# Fitting a nanobody to an IrrE N-terminal-like domain

How can one binder suit both oily and charged surfaces? The target, an IrrE N-terminal-like domain-containing protein from Gammaproteobacteria, offers a site where aromatic side chains and glycine-rich loops sit beside helices bearing polar and charged groups. Covering the former displaces water favorably, while burying the latter is costly unless they find partners.

Target sequence: MEKAINTILNFFDEISLPYQLVHLDDKTFLPGIKIDNGGLLIDTEKLLHPGDLLHEAGHIAINPPADRTELSGDMKYAGHTGAEETAAIAWSYAACKYINLDVTVLFHKEGYKGGSSNMIDAFESGGGFGFPLLQYWQMCEANGTPEGYPKMKVWLRSN

Starting nanobody: QVQLVESGGGLVQAGDSLRVSCAGSGFEKSDDAMGWFRQAPGKEREFVASIIEDTPPLYADSVRGRFTISRDNAESMMYLQMNSLKPEDTAVYYCAAMVFEIGEGGYLVFLIYWGQGTQVTVSS

Modelled complex:
Amino acid sequence: MEKAINTILNFFDEISLPYQLVHLDDKTFLPGIKIDNGGLLIDTEKLLHPGDLLHEAGHIAINPPADRTELSGDMKYAGHTGAEETAAIAWSYAACKYINLDVTVLFHKEGYKGGSSNMIDAFESGGGFGFPLLQYWQMCEANGTPEGYPKMKVWLRSN
Amino acid sequence: QVQLVESGGGLVQAGDSLRVSCAGSGFEKSDDAMGWFRQAPGKEREFVASIIEDTPPLYADSVRGRFTISRDNAESMMYLQMNSLKPEDTAVYYCAAMVFEIGEGGYLVFLIYWGQGTQVTVSS
Repeated sequence: MEKAINTILNFFDEISLPYQLVHLDDKTFLPGIKIDNGGLLIDTEKLLHPGDLLHEAGHIAINPPADRTELSGDMKYAGHTGAEETAAIAWSYAACKYINLDVTVLFHKEGYKGGSSNMIDAFESGGGFGFPLLQYWQMCEANGTPEGYPKMKVWLRSN
Repeated sequence: QVQLVESGGGLVQAGDSLRVSCAGSGFEKSDDAMGWFRQAPGKEREFVASIIEDTPPLYADSVRGRFTISRDNAESMMYLQMNSLKPEDTAVYYCAAMVFEIGEGGYLVFLIYWGQGTQVTVSS
């Protein structure tokens, strides 16, 4: 738990993804995590699954900078598209590979209603959706090349 | 419950066209993501094309300009029109769908469903 959290927070520092360590009074969509003004509010006492940090970071990362200040709270994600979810998951998988985090930390059994194995199999075999969107936004190259996905060129979408 | 069945594969000559189809059942949402992947013998499965809500269709570089993906939500069908086929397009073509479900606590769940595949063989 603590080692995985520190590894992830060091990665956020490296890519300049904004976050603050706080106490969250209210129940949140994901335990211990809330998006506020394009950054993460993290309550490490309430955080159950460190990999959820990467998933939420992915949502911030794949939005244009102009849109990030409007990213707040769980309710704004109730209307986001399948494209955004697909891209955020692909981003979070690439992050796992970059920091050498076990993919089961991201695709934990309790977060995907028994679908974690399905997701792991898809991404590990080159069949995961979402990286073509990252490529379209010029964040990575196509998979199947030495410099291609899951390697990333940029971690935060520039426009 | 979600089922995907491909059809339309076959043997063709280089330069020919072929249209493969994917019939879906167990979902009716137009905002689900669908796509085509392929796997040649001895190779990893590779992305071919996708159709995802609110984005233009996306294509692998190796097929862009030759292949066109389309979707008929009323018939629950997805198509891949493959023009100017080359021997390197020989593969089993898989239809895939990503289905989003709201889990407890509002967390989205991704599930990826695959068809059984249809063989496309392009002879030189």

All structures and outcomes here come from a structure prediction model, and none has been tested experimentally. Numbering runs sequentially along each chain, without an antibody scheme. Mutations are always in the binder, and each candidate is compared with the baseline, the best design so far.

## The CDR2 and CDR3 loops

Binder I52 in CDR2 rests on target A83 and L133, and Y107 in CDR3 on target L30 and G111. What do two phenylalanines, I52F and Y107F, do?

Result: Predicted affinity is about the same, so the baseline stays. F52 adds target T86, while F107 trades target G111 for F29. The extra packing brings no evident gain.

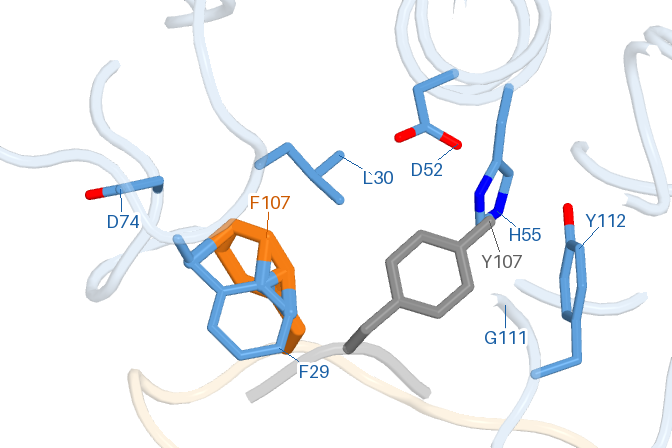
Y107F near target F29, L30 and G111, with the old side chain gray, the new one orange and target residues blue. Throughout, dashed lines are the polar contacts of just the one model drawn; the text counts only contacts that most of the models share.

In CDR3, A97 grazes target F129 and F100 lies against target G82 and E85. How does A97G with F100K fare?

Result: Binding is predicted to be little changed. G97 still grazes F129, and K100 hydrogen-bonds to the target H80 backbone, with no salt bridge to E85. The new bond may only offset lost packing.

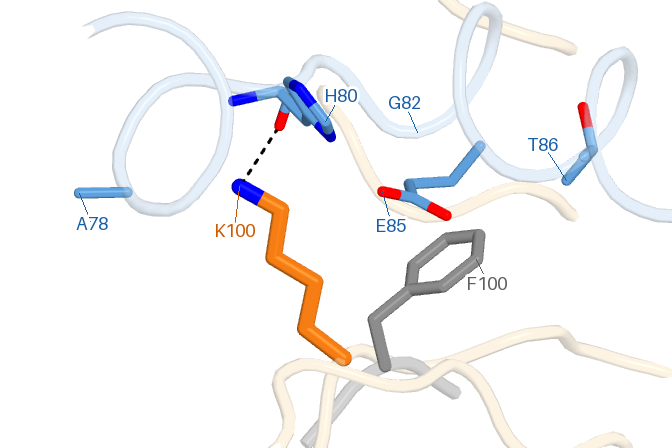
F100K beside target H80, G82 and E85.

I52F returns, joined by I112F. Binder I112 in CDR3 touches target M119, A122 and F129, and its backbone hydrogen-bonds to target N118. Do larger rings help?

Result: Predicted affinity holds level, and neither mutation is kept. F52 has the isoleucine's partners, and F112 keeps the backbone bond but loses M119. The rings seem to reach little that was not already covered.

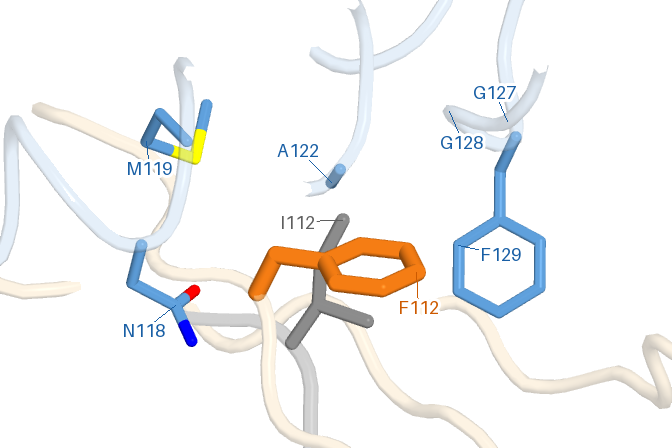
I112F among target N118, M119, A122 and F129.

## The face over target F129 and L133

G35 in CDR1 lies just within reach of target F129. What happens when G35R accompanies I52L, which reshapes the contact with target A83 and L133?

Result: This candidate is predicted to bind far worse, and no reliable pose emerges. Arginine probably crowds a tight, nonpolar spot, though the leucine's share is unknown.

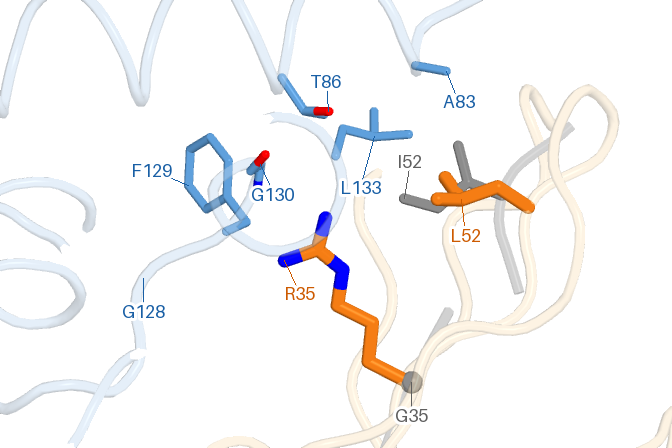
G35R and I52L near target A83, F129 and L133.

G35K puts lysine at that position, while L58F enlarges a CDR2 leucine lying on target P132, L133 and Y136. How does this pair compare?

Result: Predicted affinity falls steeply, leaving the pose uncertain. Both candidates with a long cation at 35 lose heavily, which casts suspicion there without clearing L58F.

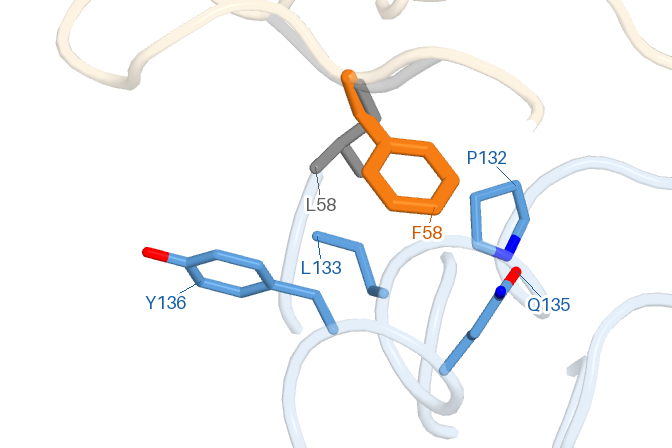
L58F, overlaid on the baseline pose, beside target P132, L133 and Y136.

## The middle of CDR3 and its neighbors

Binder G103 skims target K113, and Y107 still meets target L30 and G111. What comes of G103S with Y107F?

Result: No real change in binding is predicted. S103 makes no lasting contact, and F107 adds target F29 to the tyrosine's partners. The hydroxyl at 107 appears unimportant in this pose.

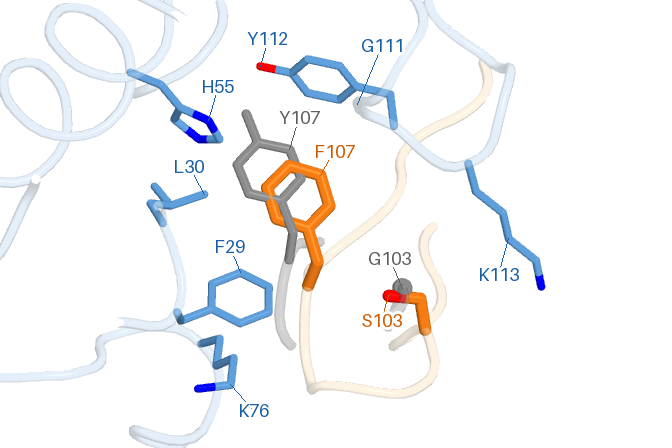
Y107F and G103S near target F29, L30, G111 and K113.

Binder L58 covers target P132, L133 and Y136, while F110 covers target E85, I89 and M119. Can the more polar L58H and F110N take their places?

Result: Predicted affinity stays near the baseline, which is retained. The pose shifts: H58 meets target F131 and A142, N110 touches target I89 and hydrogen-bonds to T86, and binder E101 forms a salt bridge with target K113. New polar contacts may balance the lost packing.

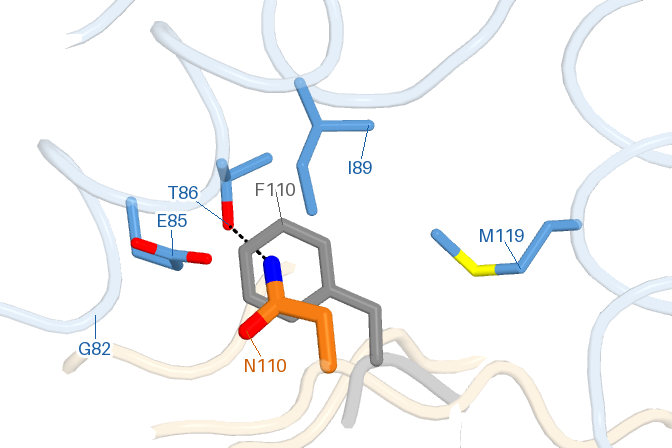
F110N beside target E85, T86, I89 and M119.

Binder L108 only brushes target F29, E85, G111 and Y112. What if it and F110, on target E85, I89 and M119, become arginines through L108R and F110R?

Result: The candidate is predicted to bind better and becomes the baseline. R110 packs against target E85 and I89 and hydrogen-bonds to T86, while R108 has no stable partner. Positive charge may suit the surroundings of E85, but the contacts do not settle which mutation helps.

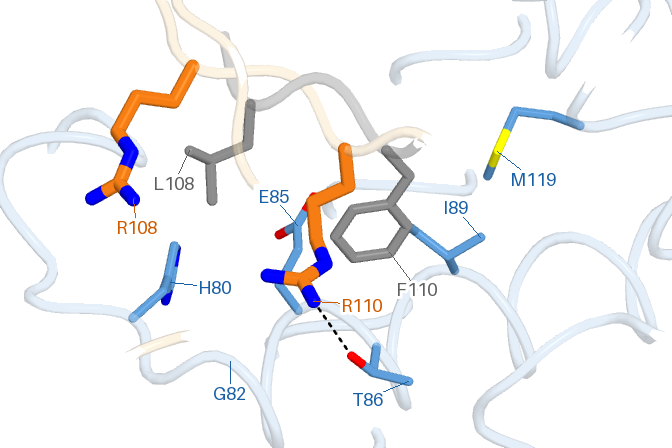
F110R and L108R near target E85, T86 and I89.

A33 in CDR1 lightly touches target T86 and F129, and A96 at the base of CDR3 sits against F129. Is there room for A33K and A96I?

Result: Predicted affinity drops sharply, with no trustworthy pose. As with position 35, bulk beside target F129 probably keeps the surfaces apart, although either mutation could be responsible.

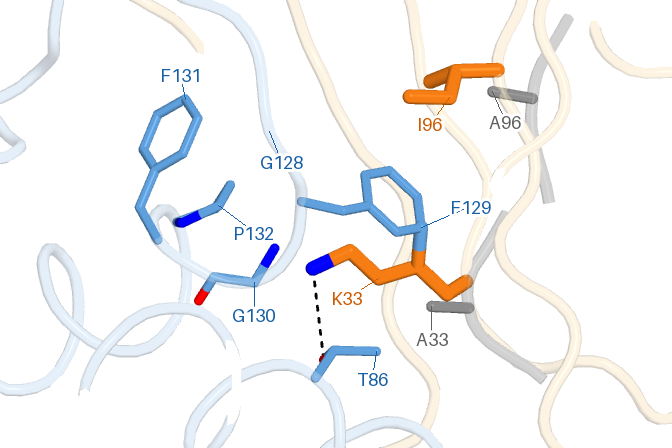
A33K and A96I around target T86 and F129.

L58K places a charge where leucine meets target P132, L133 and Y136. E104K reverses a CDR3 charge at the fringe of target K113. What do these lysines do?

Result: Binding is predicted to be much worse, and the complex cannot be modelled confidently. K58 may be poorly solvated on the nonpolar patch, or K104 may repel target K113.

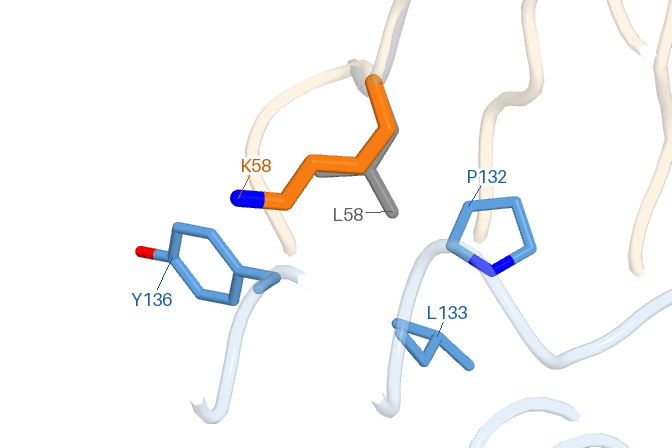
L58K, overlaid on the baseline pose, near target P132, L133 and Y136.

Binder G106 has only glancing contact with target F29 and K76, and L111 rests on target G115. How do the opposite charges of G106R and L111D fare?

Result: Predicted affinity rises greatly, and both mutations enter the baseline. R106 packs on target F29 and D74, forms a salt bridge with E56 and hydrogen-bonds to H59. D111 hydrogen-bonds to target N118. The loop also rearranges, with binder R110 leaving target E85 and I89, and I112 losing its backbone bond. Well-matched polar partners plausibly explain the gain, which belongs to the pair.

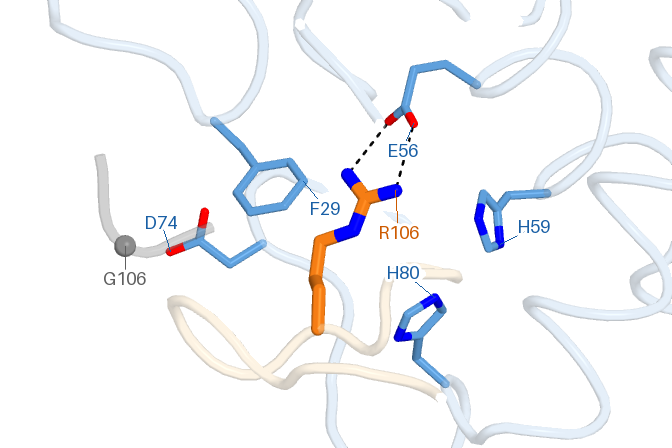
G106R near target F29, E56, H59 and D74, with the earlier binder overlaid on the new pose.

Binder Y107 now lies along target H80, T81 and G82, its backbone hydrogen-bonded to H80. R110 just skirts target Y112, K113 and G115. What follows from Y107H and R110W?

Result: This candidate is predicted to bind worse. W110 packs on target G82, E85 and I89 and hydrogen-bonds to E85, but H107 retains only a faint touch on E85. Losing the tyrosine's contacts may outweigh what tryptophan adds.

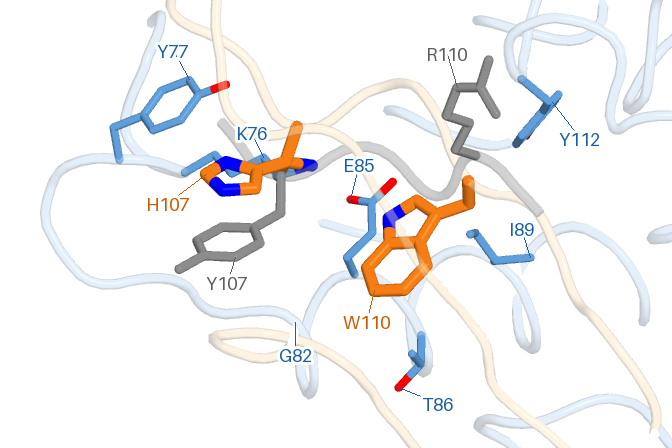
Y107H and R110W near target G82, E85 and I89.

## The helix surfaces and adjoining loops

In this baseline, binder I112 packs only on target M119. What does I112F do on its own?

Result: Predicted affinity rises, and F112 is carried forward. The ring reaches target A122, G128 and F129, while binder M98 takes up target M119 and F123. Earlier, alongside I52F, this mutation made no difference, but isoleucine then already touched A122 and F129. The ring probably fills space opened by the loop's rearrangement.

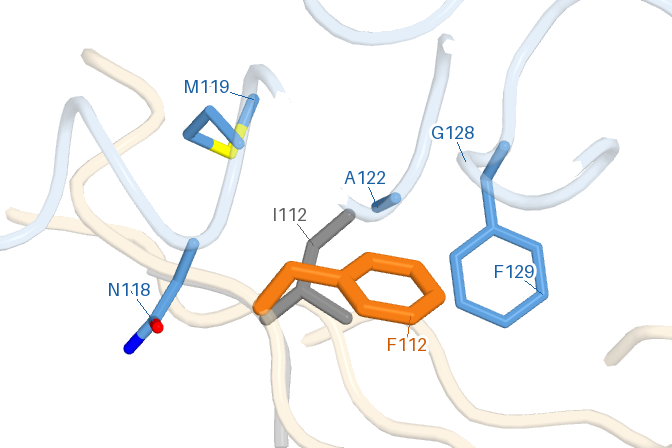
I112F among target M119, A122, G128 and F129.

In CDR3, M98 nestles among target T86, M119, F123, G128 and F129. V109 touches target E85, I89 and M119, with a backbone hydrogen bond to E85. How do the bulkier M98F and V109L fit?

Result: The candidate is predicted to bind far worse. L109 keeps valine's contacts, but F98 loses target M119 and F123, and binder F112 loses target G128. A rigid ring may fit less well than flexible methionine, though V109L could contribute.

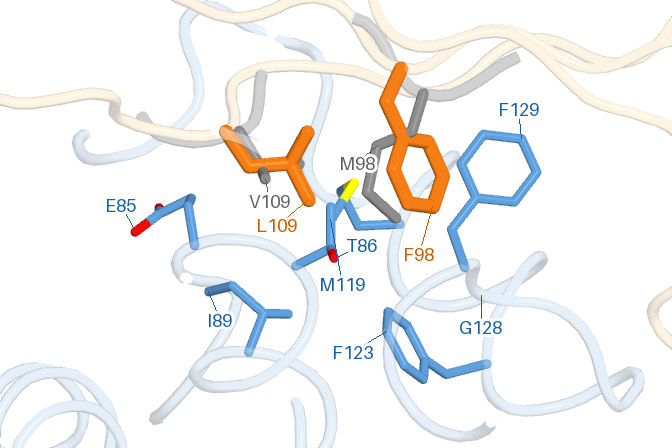
M98F and V109L near target I89, M119, F123 and F129.

Binder I52 now touches only target A83, and F100 covers target G82, E85 and T86. What about I52Y with F100L?

Result: Better binding is predicted, and the pair joins the baseline. L100 keeps the same partners, while Y52 spans target G82, A83, T86 and L133 and hydrogen-bonds to T86. Phenylalanine could not offer that bond, so the hydroxyl may matter, but neither mutation is tested alone.

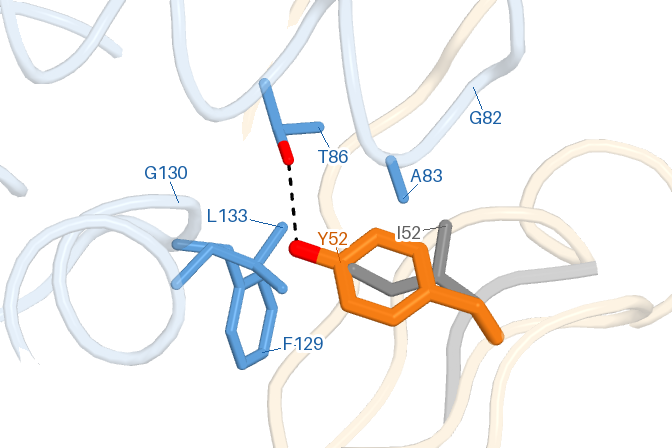
I52Y beside target G82, A83, T86 and L133.

Binder E104 sits at the edge of target D74 and K76. What does the large ring of E104W bring?

Result: Predicted affinity is essentially unchanged, so E104 stays. W104 packs on target K27 and F29, but this peripheral contact may be too exposed to add much.

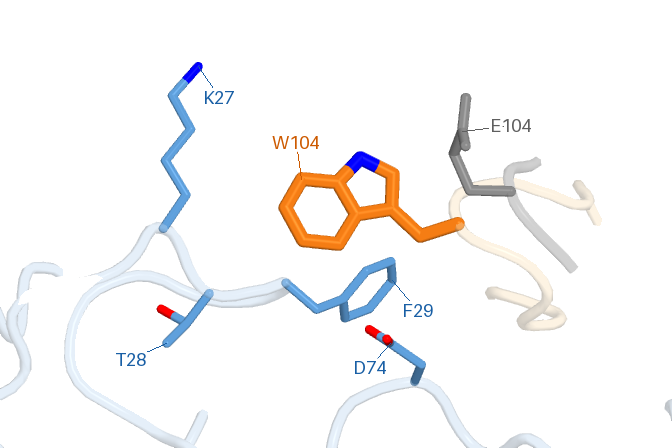
E104W near target K27, F29 and D74.

Binder Y52 holds its patch around target T86. R106 touches target F29 and M75, pairs with E56 and hydrogen-bonds to the G73 backbone. What happens on shortening both, with Y52G and R106S?

Result: Predicted affinity falls a long way. G52 has no steady contact, and S106 keeps only target F29. The loss suggests that at least one of the longer side chains is important.

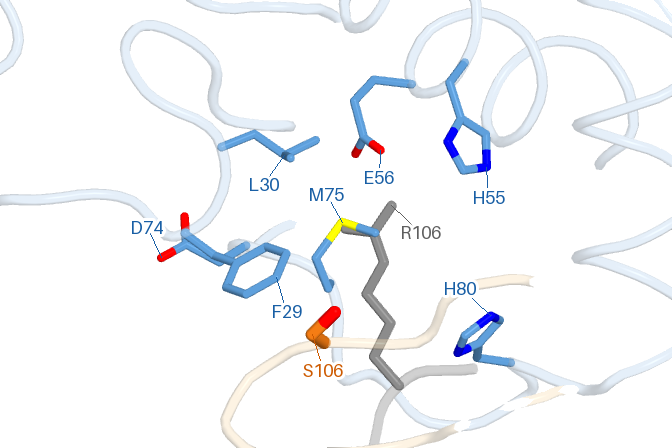
R106S near target F29, E56 and M75.

## What this target wants

The best design overall carries I52Y, F100L, G106R, L108R, F110R, L111D and I112F. It is predicted to bind far better than the starting nanobody, with a confidently modelled interface.

Final sequence: QVQLVESGGGLVQAGDSLRVSCAGSGFEKSDDAMGWFRQAPGKEREFVASIYEDTPPLYADSVRGRFTISRDNAESMMYLQMNSLKPEDTAVYYCAAMVLEIGEGRYRVRDFYWGQGTQVTVSS

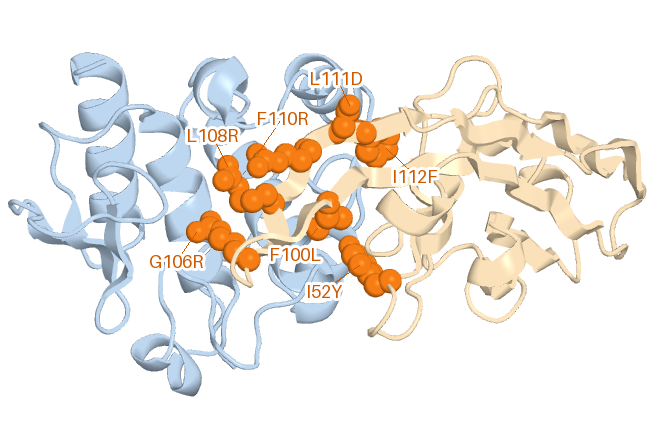
The final complex, with the target pale blue, the binder pale orange and side chains that differ from the start as orange spheres.

The predictions favor close nonpolar packing around target F129, F131 and P132. Binder framework residues F37 and F47 supply it together with L58, flexible M98 and aromatic F112, while A33, G35 and A96 stay small. F112 is the one gain traced to a single mutation, and it appears to depend on the surrounding loop.

Along the helices, they favor tyrosine at binder 52 for packing and a hydrogen bond to target T86, tyrosine at 107 along target H80 to G82, and modest hydrophobic side chains at 100 and 109. Charges do best with a partner, as with arginine at 106 reaching target E56 and aspartate at 111 meeting target N118. The arginines at 108 and 110 arrive with a predicted gain, but their roles are less clear.

The predictions argue against bulk or charge at binder 33, 35 and 96, a ring at 98, lysine at 58 or 104, and shortening 52, 106 or 107. Each warning rests on paired mutations, so the blame on any one position remains an inference.